# Substitutions in a nanobody against a helix-turn-helix protein

The target is a helix-turn-helix protein from Nitrosomonadaceae, possibly a single domain of it.

Target sequence: MVTIEQYRQICAEWNGDSAEFSWLVEHGDIAGVSQRAIADEFEFAPSTVSRWAAGEALPHKRIQKLVIGVLEKKARRLENAAANAIPLPRKIAGHEQSLPQS

Starting nanobody, numbered sequentially along the chain: QVQLQESGGGLVQPGSSLRLSCAASKTSFQIFNMHWVRQAPGKGPEWVSIILADGSETNYATSVKGRFSISRDNPSKTLYLQMNSLRPEDSAVYYCARDDRWFRGELIPVVDFAYRGQGTQVTVSS

Structure prediction before any mutation:
Amino acid sequence: MVTIEQYRQICAEWNGDSAEFSWLVEHGDIAGVSQRAIADEFEFAPSTVSRWAAGEALPHKRIQKLVIGVLEKKARRLENAAANAIPLPRKIAGHEQSLPQS
Amino acid sequence: QVQLQESGGGLVQPGSSLRLSCAASKTSFQIFNMHWVRQAPGKGPEWVSIILADGSETNYATSVKGRFSISRDNPSKTLYLQMNSLRPEDSAVYYCARDDRWFRGELIPVVDFAYRGQGTQVTVSS
């Protein structure tokens, strides 16, 4: 199973490989990025992005690079958030407002 | 232009064993199915074995089934071929190759070497 950290590394190591691009779009949920979110960000139809994920069509390399840049940034943000997570105290009666000390 | 590097070949006698390695440089190694393919002098390439990206399934050419074993270690980005009971007809240059084609759960020989290494020579002679 590919971790958030490995997903980011695949993005960072990308050098124009179309099979990697398609795979990264297909599995964007690892980075918390849906194909619809990609479509909205770059103003494409959702069906166009789904074809990228399937390897049935590809955008120009310039667009591939931009899309991977977004995926890498999102994966890095999730990776950093996981590294900095502090377990919350047990809930009290529907409230989650346990404040840190000091 | 994938960077794959095969090693572990050599000159051995019939009945010997060899273990081939294929080192990948990119983290994406773990997302691709991988193949071993071999090519003897003056012959076309011959598919030897496949392993799925997660290592869950393997398959072999009839000529090597029961003698060869493919494996992978995704953390170290390394693919292996354990070759036992080697025969003179196993003599060839052995290549690891990345599968760029889509599979529908069927293990189909790959004839396209688009993502392969430089190969390692295996010679089995008395």

All structures and binding outcomes here come from computation, not from measurement.

Design 1. K26G, in the nanobody's CDR1 loop, likely disfavors complex formation strongly. In the parent (the best design so far), the lysine rests against target E13, hydrogen-bonds to N15 and forms a salt bridge with E20. Glycine has no side chain to do any of this, and the variant cannot be placed reliably on the target. A long, positive side chain appears to suit this acidic patch.

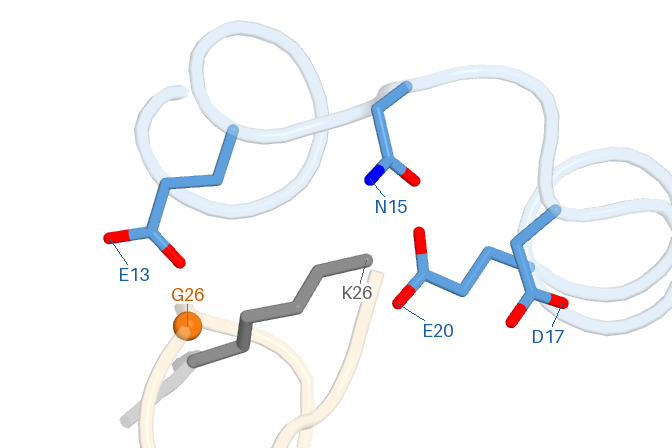
K26G is overlaid on the parent's pose, with the old side chain in gray, the new residue in orange and target E13, N15, D17 and E20 in blue. In every panel, a dashed line is a polar contact in that particular model; only those that persist from model to model count as bonds in the text.

Design 2. The K26G/T27F/Q30S variant's affinity is estimated to be far lower than the parent's. Besides the lysine, it replaces T27, which nestles against target Q6, Q9 and I10 and hydrogen-bonds to E13, and Q30, which leans on target V2. No dependable binding geometry emerges. Since K26G is already very damaging alone, this says little about the other two substitutions.

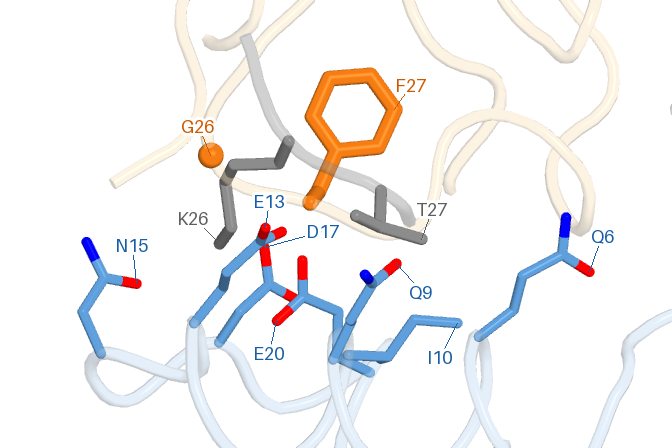
T27F and K26G are overlaid on the parent's pose near target Q6, Q9, I10, E13, N15 and E20.

Design 3. With T27F, S28T and Q30K, the modelled complex seems much more loosely bound. The parent's S28 sits against target I10 and hydrogen-bonds to E20. Threonine keeps the hydroxyl but adds a methyl group, which could crowd that spot. The variant's placement is uncertain, however, and the loss cannot be assigned to any one substitution.

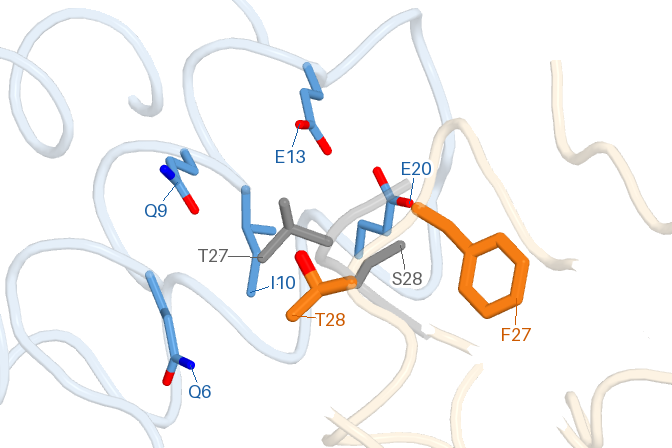
T27F and S28T are overlaid on the parent's pose beside target Q6, Q9, I10, E13 and E20.

Design 4. For T27F alone, the predicted consequence for complex formation is a large loss. Threonine fits against the target helix bearing Q6, Q9 and I10, and hydrogen-bonds to E13 through both backbone and side chain. With phenylalanine, no convincing arrangement is found. The missing hydroxyl and the bulky ring plausibly both work against that close approach.

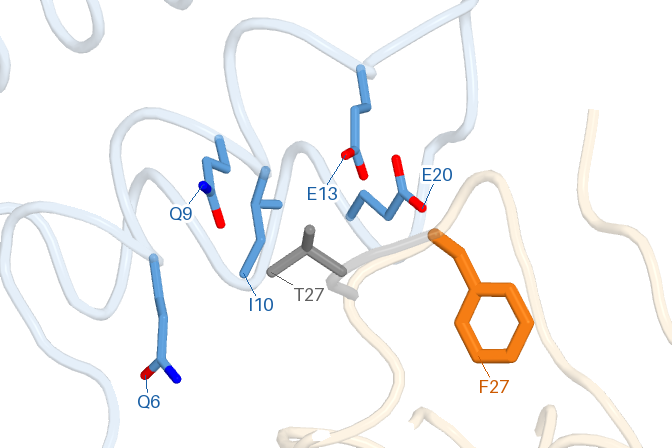
T27F is overlaid on the parent's pose among target Q6, Q9, I10, E13 and E20.

Design 5. V110S, in CDR3, amounts to a predicted improvement. Neither valine nor serine touches the target consistently, so the contacts do not explain the gain. V110S is carried forward in the new parent.

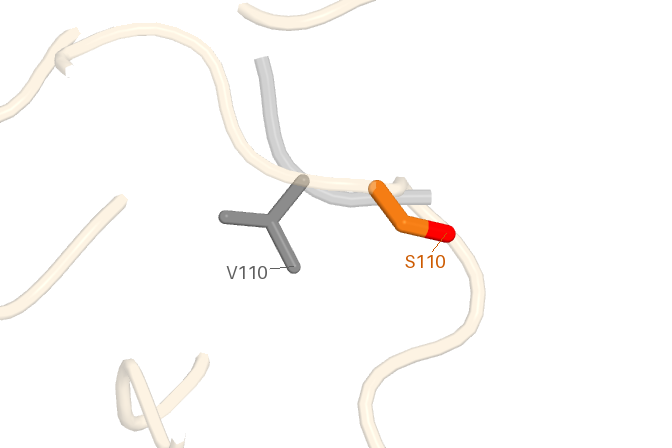
V110S is shown with no target residue close enough to draw.

Design 6. T27F, now on the parent carrying S110, likely disfavors complex formation by a wide margin. The threonine's fit against target Q6, Q9, I10 and E13 again gives way to an unresolved binding mode. Whatever S110 contributes, it does not offset this substitution.

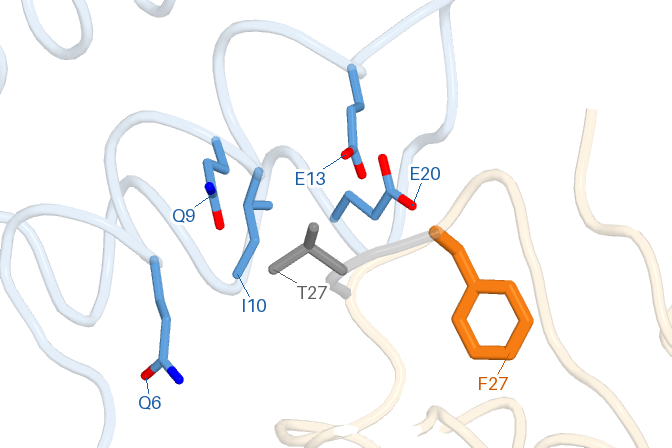
T27F is overlaid on the parent's pose next to target Q6, Q9, I10, E13 and E20.

Design 7. The T27F/S28I/W102P variant's affinity is estimated to be lower than the parent's. The nanobody shifts, and F27 leaves the threonine's site to graze target D17 and E20. I28 still lies against target I10 and E20, but its hydrogen bond to E20 now uses the backbone. P102 meets target A54, whereas W102 lay on A19. Binder I31 gains contact with target E20, and binder R104 with target W23, while K26 loses its hold on target E13, N15 and E20. The shift may accommodate the ring at the expense of the lysine's interactions.

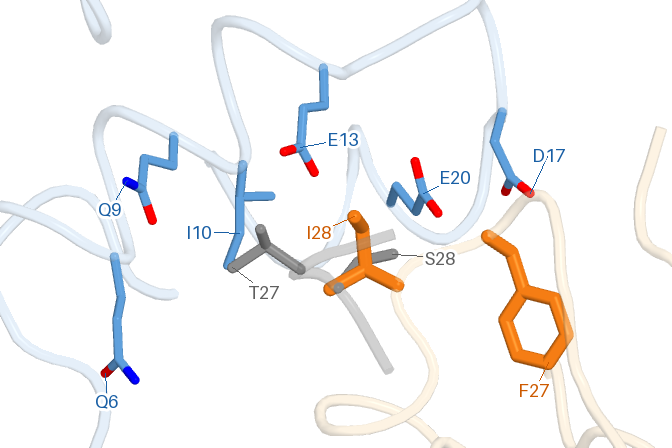
S28I and T27F are shown with target Q6, Q9, I10, E13, D17 and E20.

Design 8. With K26T, I31F and R104K, the modelled complex seems far more loosely bound. In the parent, I31 makes a hydrophobic contact with target W23, and R104 has no lasting partner. Threonine lacks the reach and charge that K26 uses at target E20, and phenylalanine may fit poorly beside W23. Both explanations are tentative, because the variant has no trustworthy pose and the substitutions arrive together.

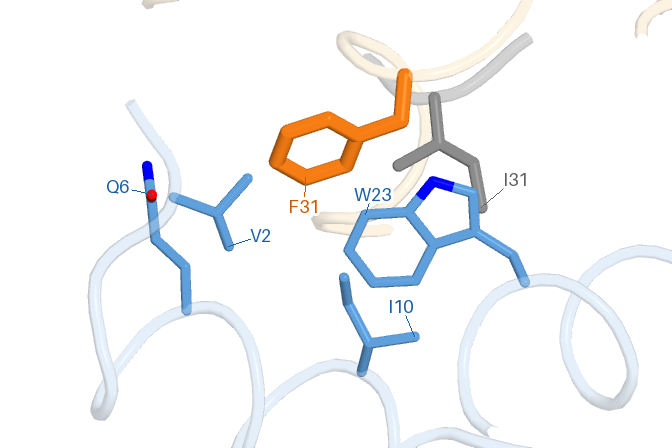
I31F is shown with target V2, Q6, I10 and W23.

Design 9. For F103Q, in CDR3, the predicted consequence is a large gain in complex formation. Neither residue keeps a steady contact with the target, so no direct interaction accounts for it. Replacing an aromatic ring with a polar amide might change how the loop settles. F103Q joins V110S in the parent.

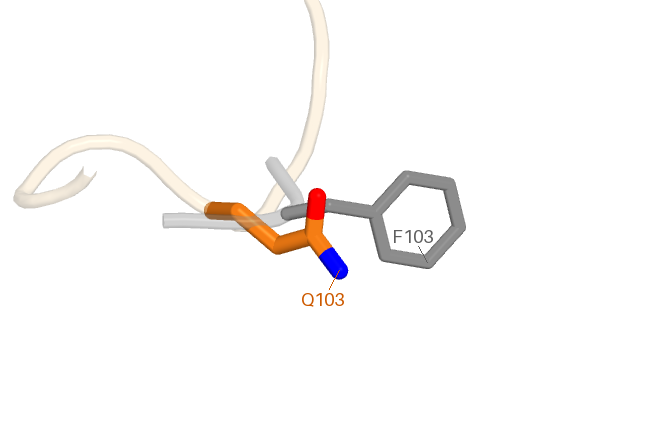
F103Q is shown with no target residue within drawing range.

Design 10. A53H, in CDR2, comes out as a neutral change in the prediction. Neither alanine nor the larger histidine engages the target persistently, which fits a position with room to spare. The parent keeps A53.

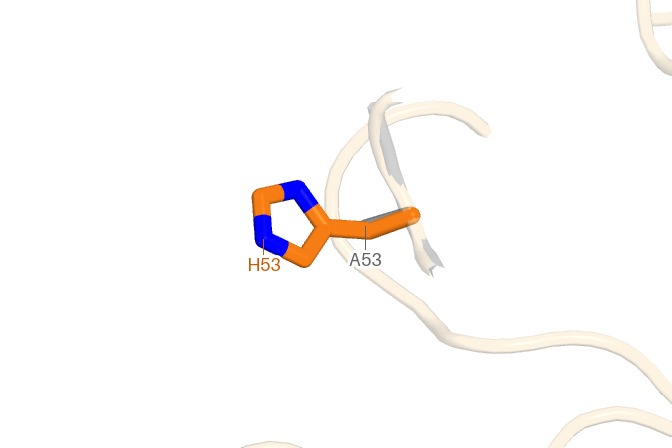
A53H is shown with no target residue near enough to include.

Design 11. Q30N likely leaves complex formation about unaffected. Glutamine lies against target V2, whereas asparagine, one methylene shorter, only brushes target Q6. The V2 contact therefore appears to contribute little. The parent keeps Q30.

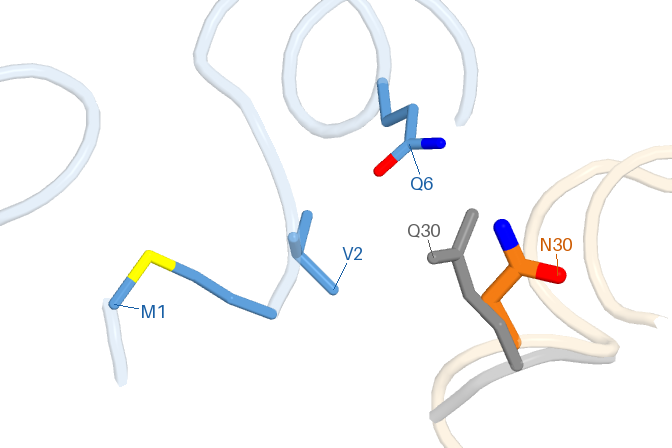
Q30N is shown with target M1, V2 and Q6.

Design 12. The A53H/W102P/G105E variant's affinity is estimated to be higher than the parent's. In this parent W102 only skims target A54, as does the proline replacing it, and positions 53 and 105 have no stable partner before or after. The contacts thus leave the gain unexplained. Adding a proline and removing a glycine could stiffen CDR3, and A53H was neutral alone, but no single substitution can take the credit. All three are carried forward.

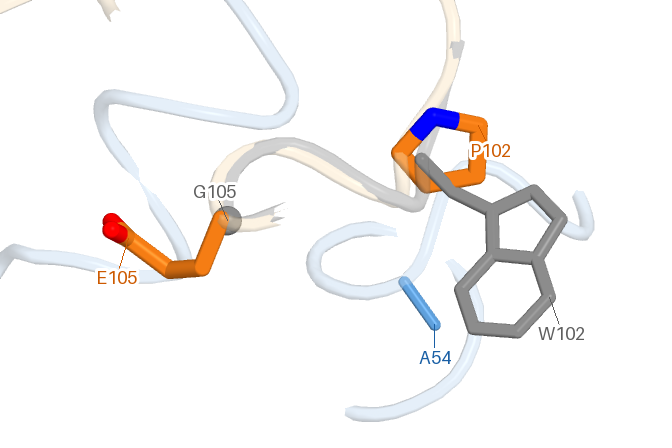
W102P and G105E are shown with target A54.

Design 13. With F32Y, in CDR1, the modelled complex seems much less tightly bound. Phenylalanine lies across target A19 and E20. Tyrosine stays against E20 and adds a hydrogen bond to it, but leaves A19. Elsewhere, binder P102 gains contact with target A19 and W23, and binder Q103 hydrogen-bonds to W23, while binder S28, Q30 and D100 lose their packing against target E20, V2 and A19, respectively. The new hydrogen bonds apparently do not repay the disturbed fit.

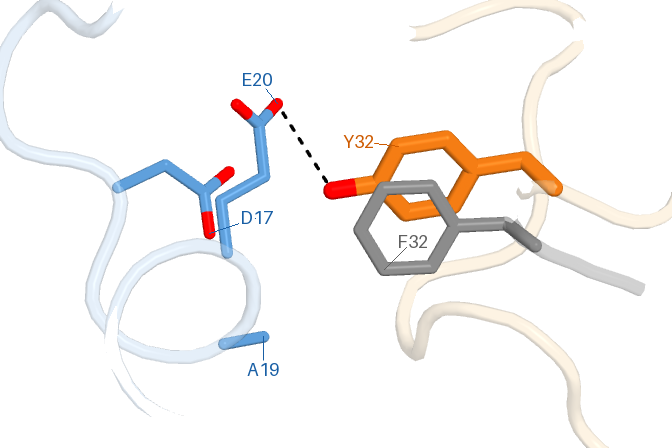
F32Y is shown with target D17, A19 and E20.

Design 14. For S28G, I31T and R98Y together, the predicted consequence is a large loss in complex formation. Glycine removes the hydroxyl that bonds to target E20, and threonine offers target W23 less hydrophobic surface. Tyrosine cannot reproduce the salt bridges that R98, in CDR3, makes with target D17 and E20. Any of these could matter, and the variant's position on the target remains undetermined.

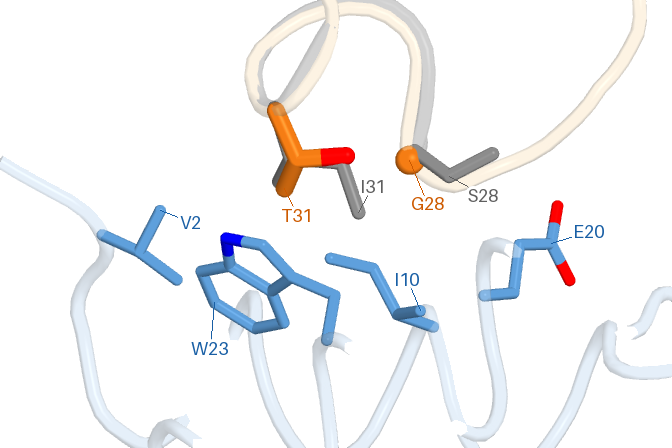
I31T and S28G are overlaid on the parent's pose near target V2, I10, E20 and W23.

Design 15. S28P, F32N and R98G add up to a major predicted setback. All three original residues contact target E20. Proline lacks serine's hydrogen-bond donors, asparagine lacks the ring that covers target A19, and glycine removes arginine's charge. Stripping several partners from E20 at once may be why no reliable complex is obtained, though the effects cannot be separated.

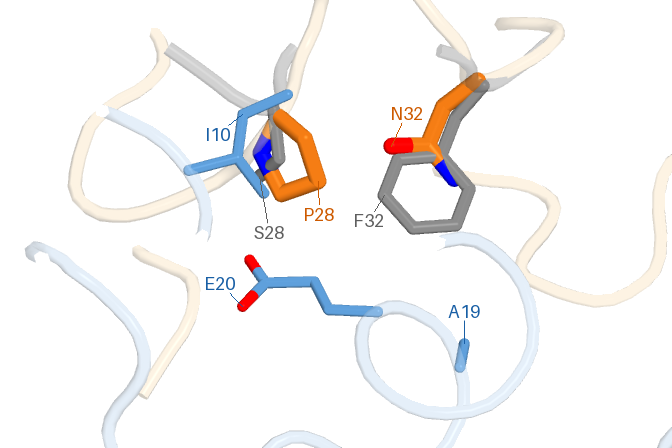
S28P and F32N are overlaid on the parent's pose beside target I10, A19 and E20.

Design 16. F32H likely disfavors complex formation severely. Like tyrosine, histidine contacts and hydrogen-bonds to target E20 but abandons A19. Binder K26 loses its packing against target E13 and its salt bridge with E20, and a backbone hydrogen bond replaces its earlier bond to N15. Binder T27 and the S28 backbone gain hydrogen bonds to E20. Both single substitutions at position 32 suggest that a nonpolar ring against A19 is worth more than added polar contacts.

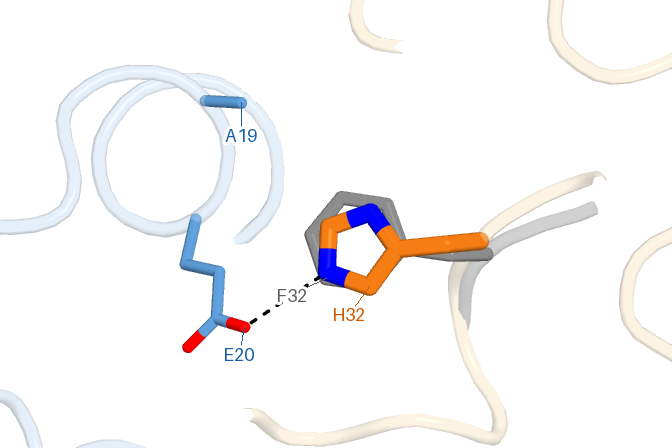
F32H is shown with target A19 and E20.

Design 17. The K26Y/I31A/R104L variant's affinity is estimated to be far below the parent's. In this parent, R104 lies along target W23 and forms a salt bridge with target E26. The substitutions therefore remove two positive charges that face glutamates and shorten I31, another partner of W23. The variant has no well-defined pose, and each substitution's share of the loss is unknown.

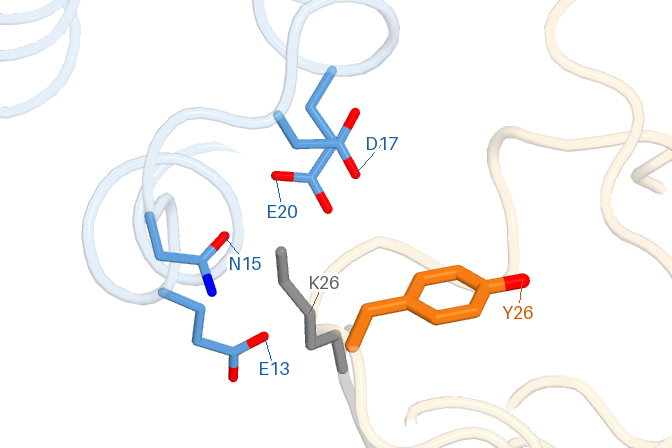
K26Y is overlaid on the parent's pose near target E13, N15, D17 and E20.

Design 12 ranks highest overall. It carries A53H, W102P, F103Q, G105E and V110S, has a confidently modelled interface, and is predicted to bind far better than the starting nanobody.

Final sequence: QVQLQESGGGLVQPGSSLRLSCAASKTSFQIFNMHWVRQAPGKGPEWVSIILHDGSETNYATSVKGRFSISRDNPSKTLYLQMNSLRPEDSAVYYCARDDRPQREELIPSVDFAYRGQGTQVTVSS

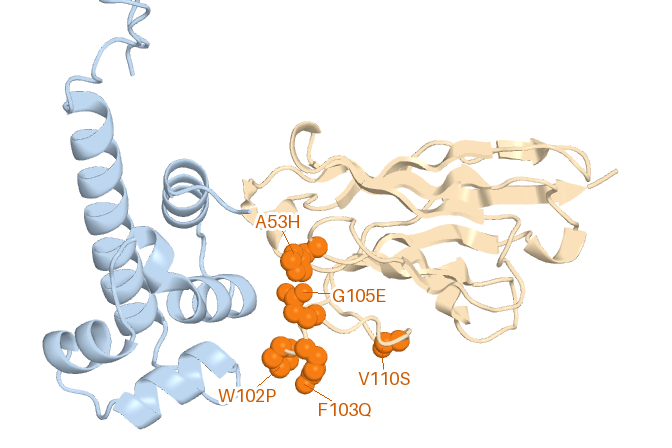
The whole final complex is shown with the target in pale blue, the nanobody in pale orange and the side chains that differ from the start as orange spheres.

Against this target, the predictions favor a closely fitting CDR1 and positive side chains facing the acidic surface. Binder K26 pairs with target E20, R98 with D17 and E20, and R104 with E26, although only the lysine was tested alone. Small hydroxyl-bearing residues suit binder positions 27 and 28, next to target E13 and E20, with firmer evidence for T27. Nonpolar side chains suit position 31, against target W23, and position 32, where phenylalanine covers target A19. Position 30 tolerates a shorter amide, and position 53 a histidine.

The predictions argue against removing the K26 side chain, putting a bulky ring at position 27, or making the ring at position 32 more polar, even when that adds a hydrogen bond. They favor keeping these contact residues and varying CDR3 positions that touch the target little or not at all, where replacing hydrophobic F103 and V110 with polar residues improves computed binding.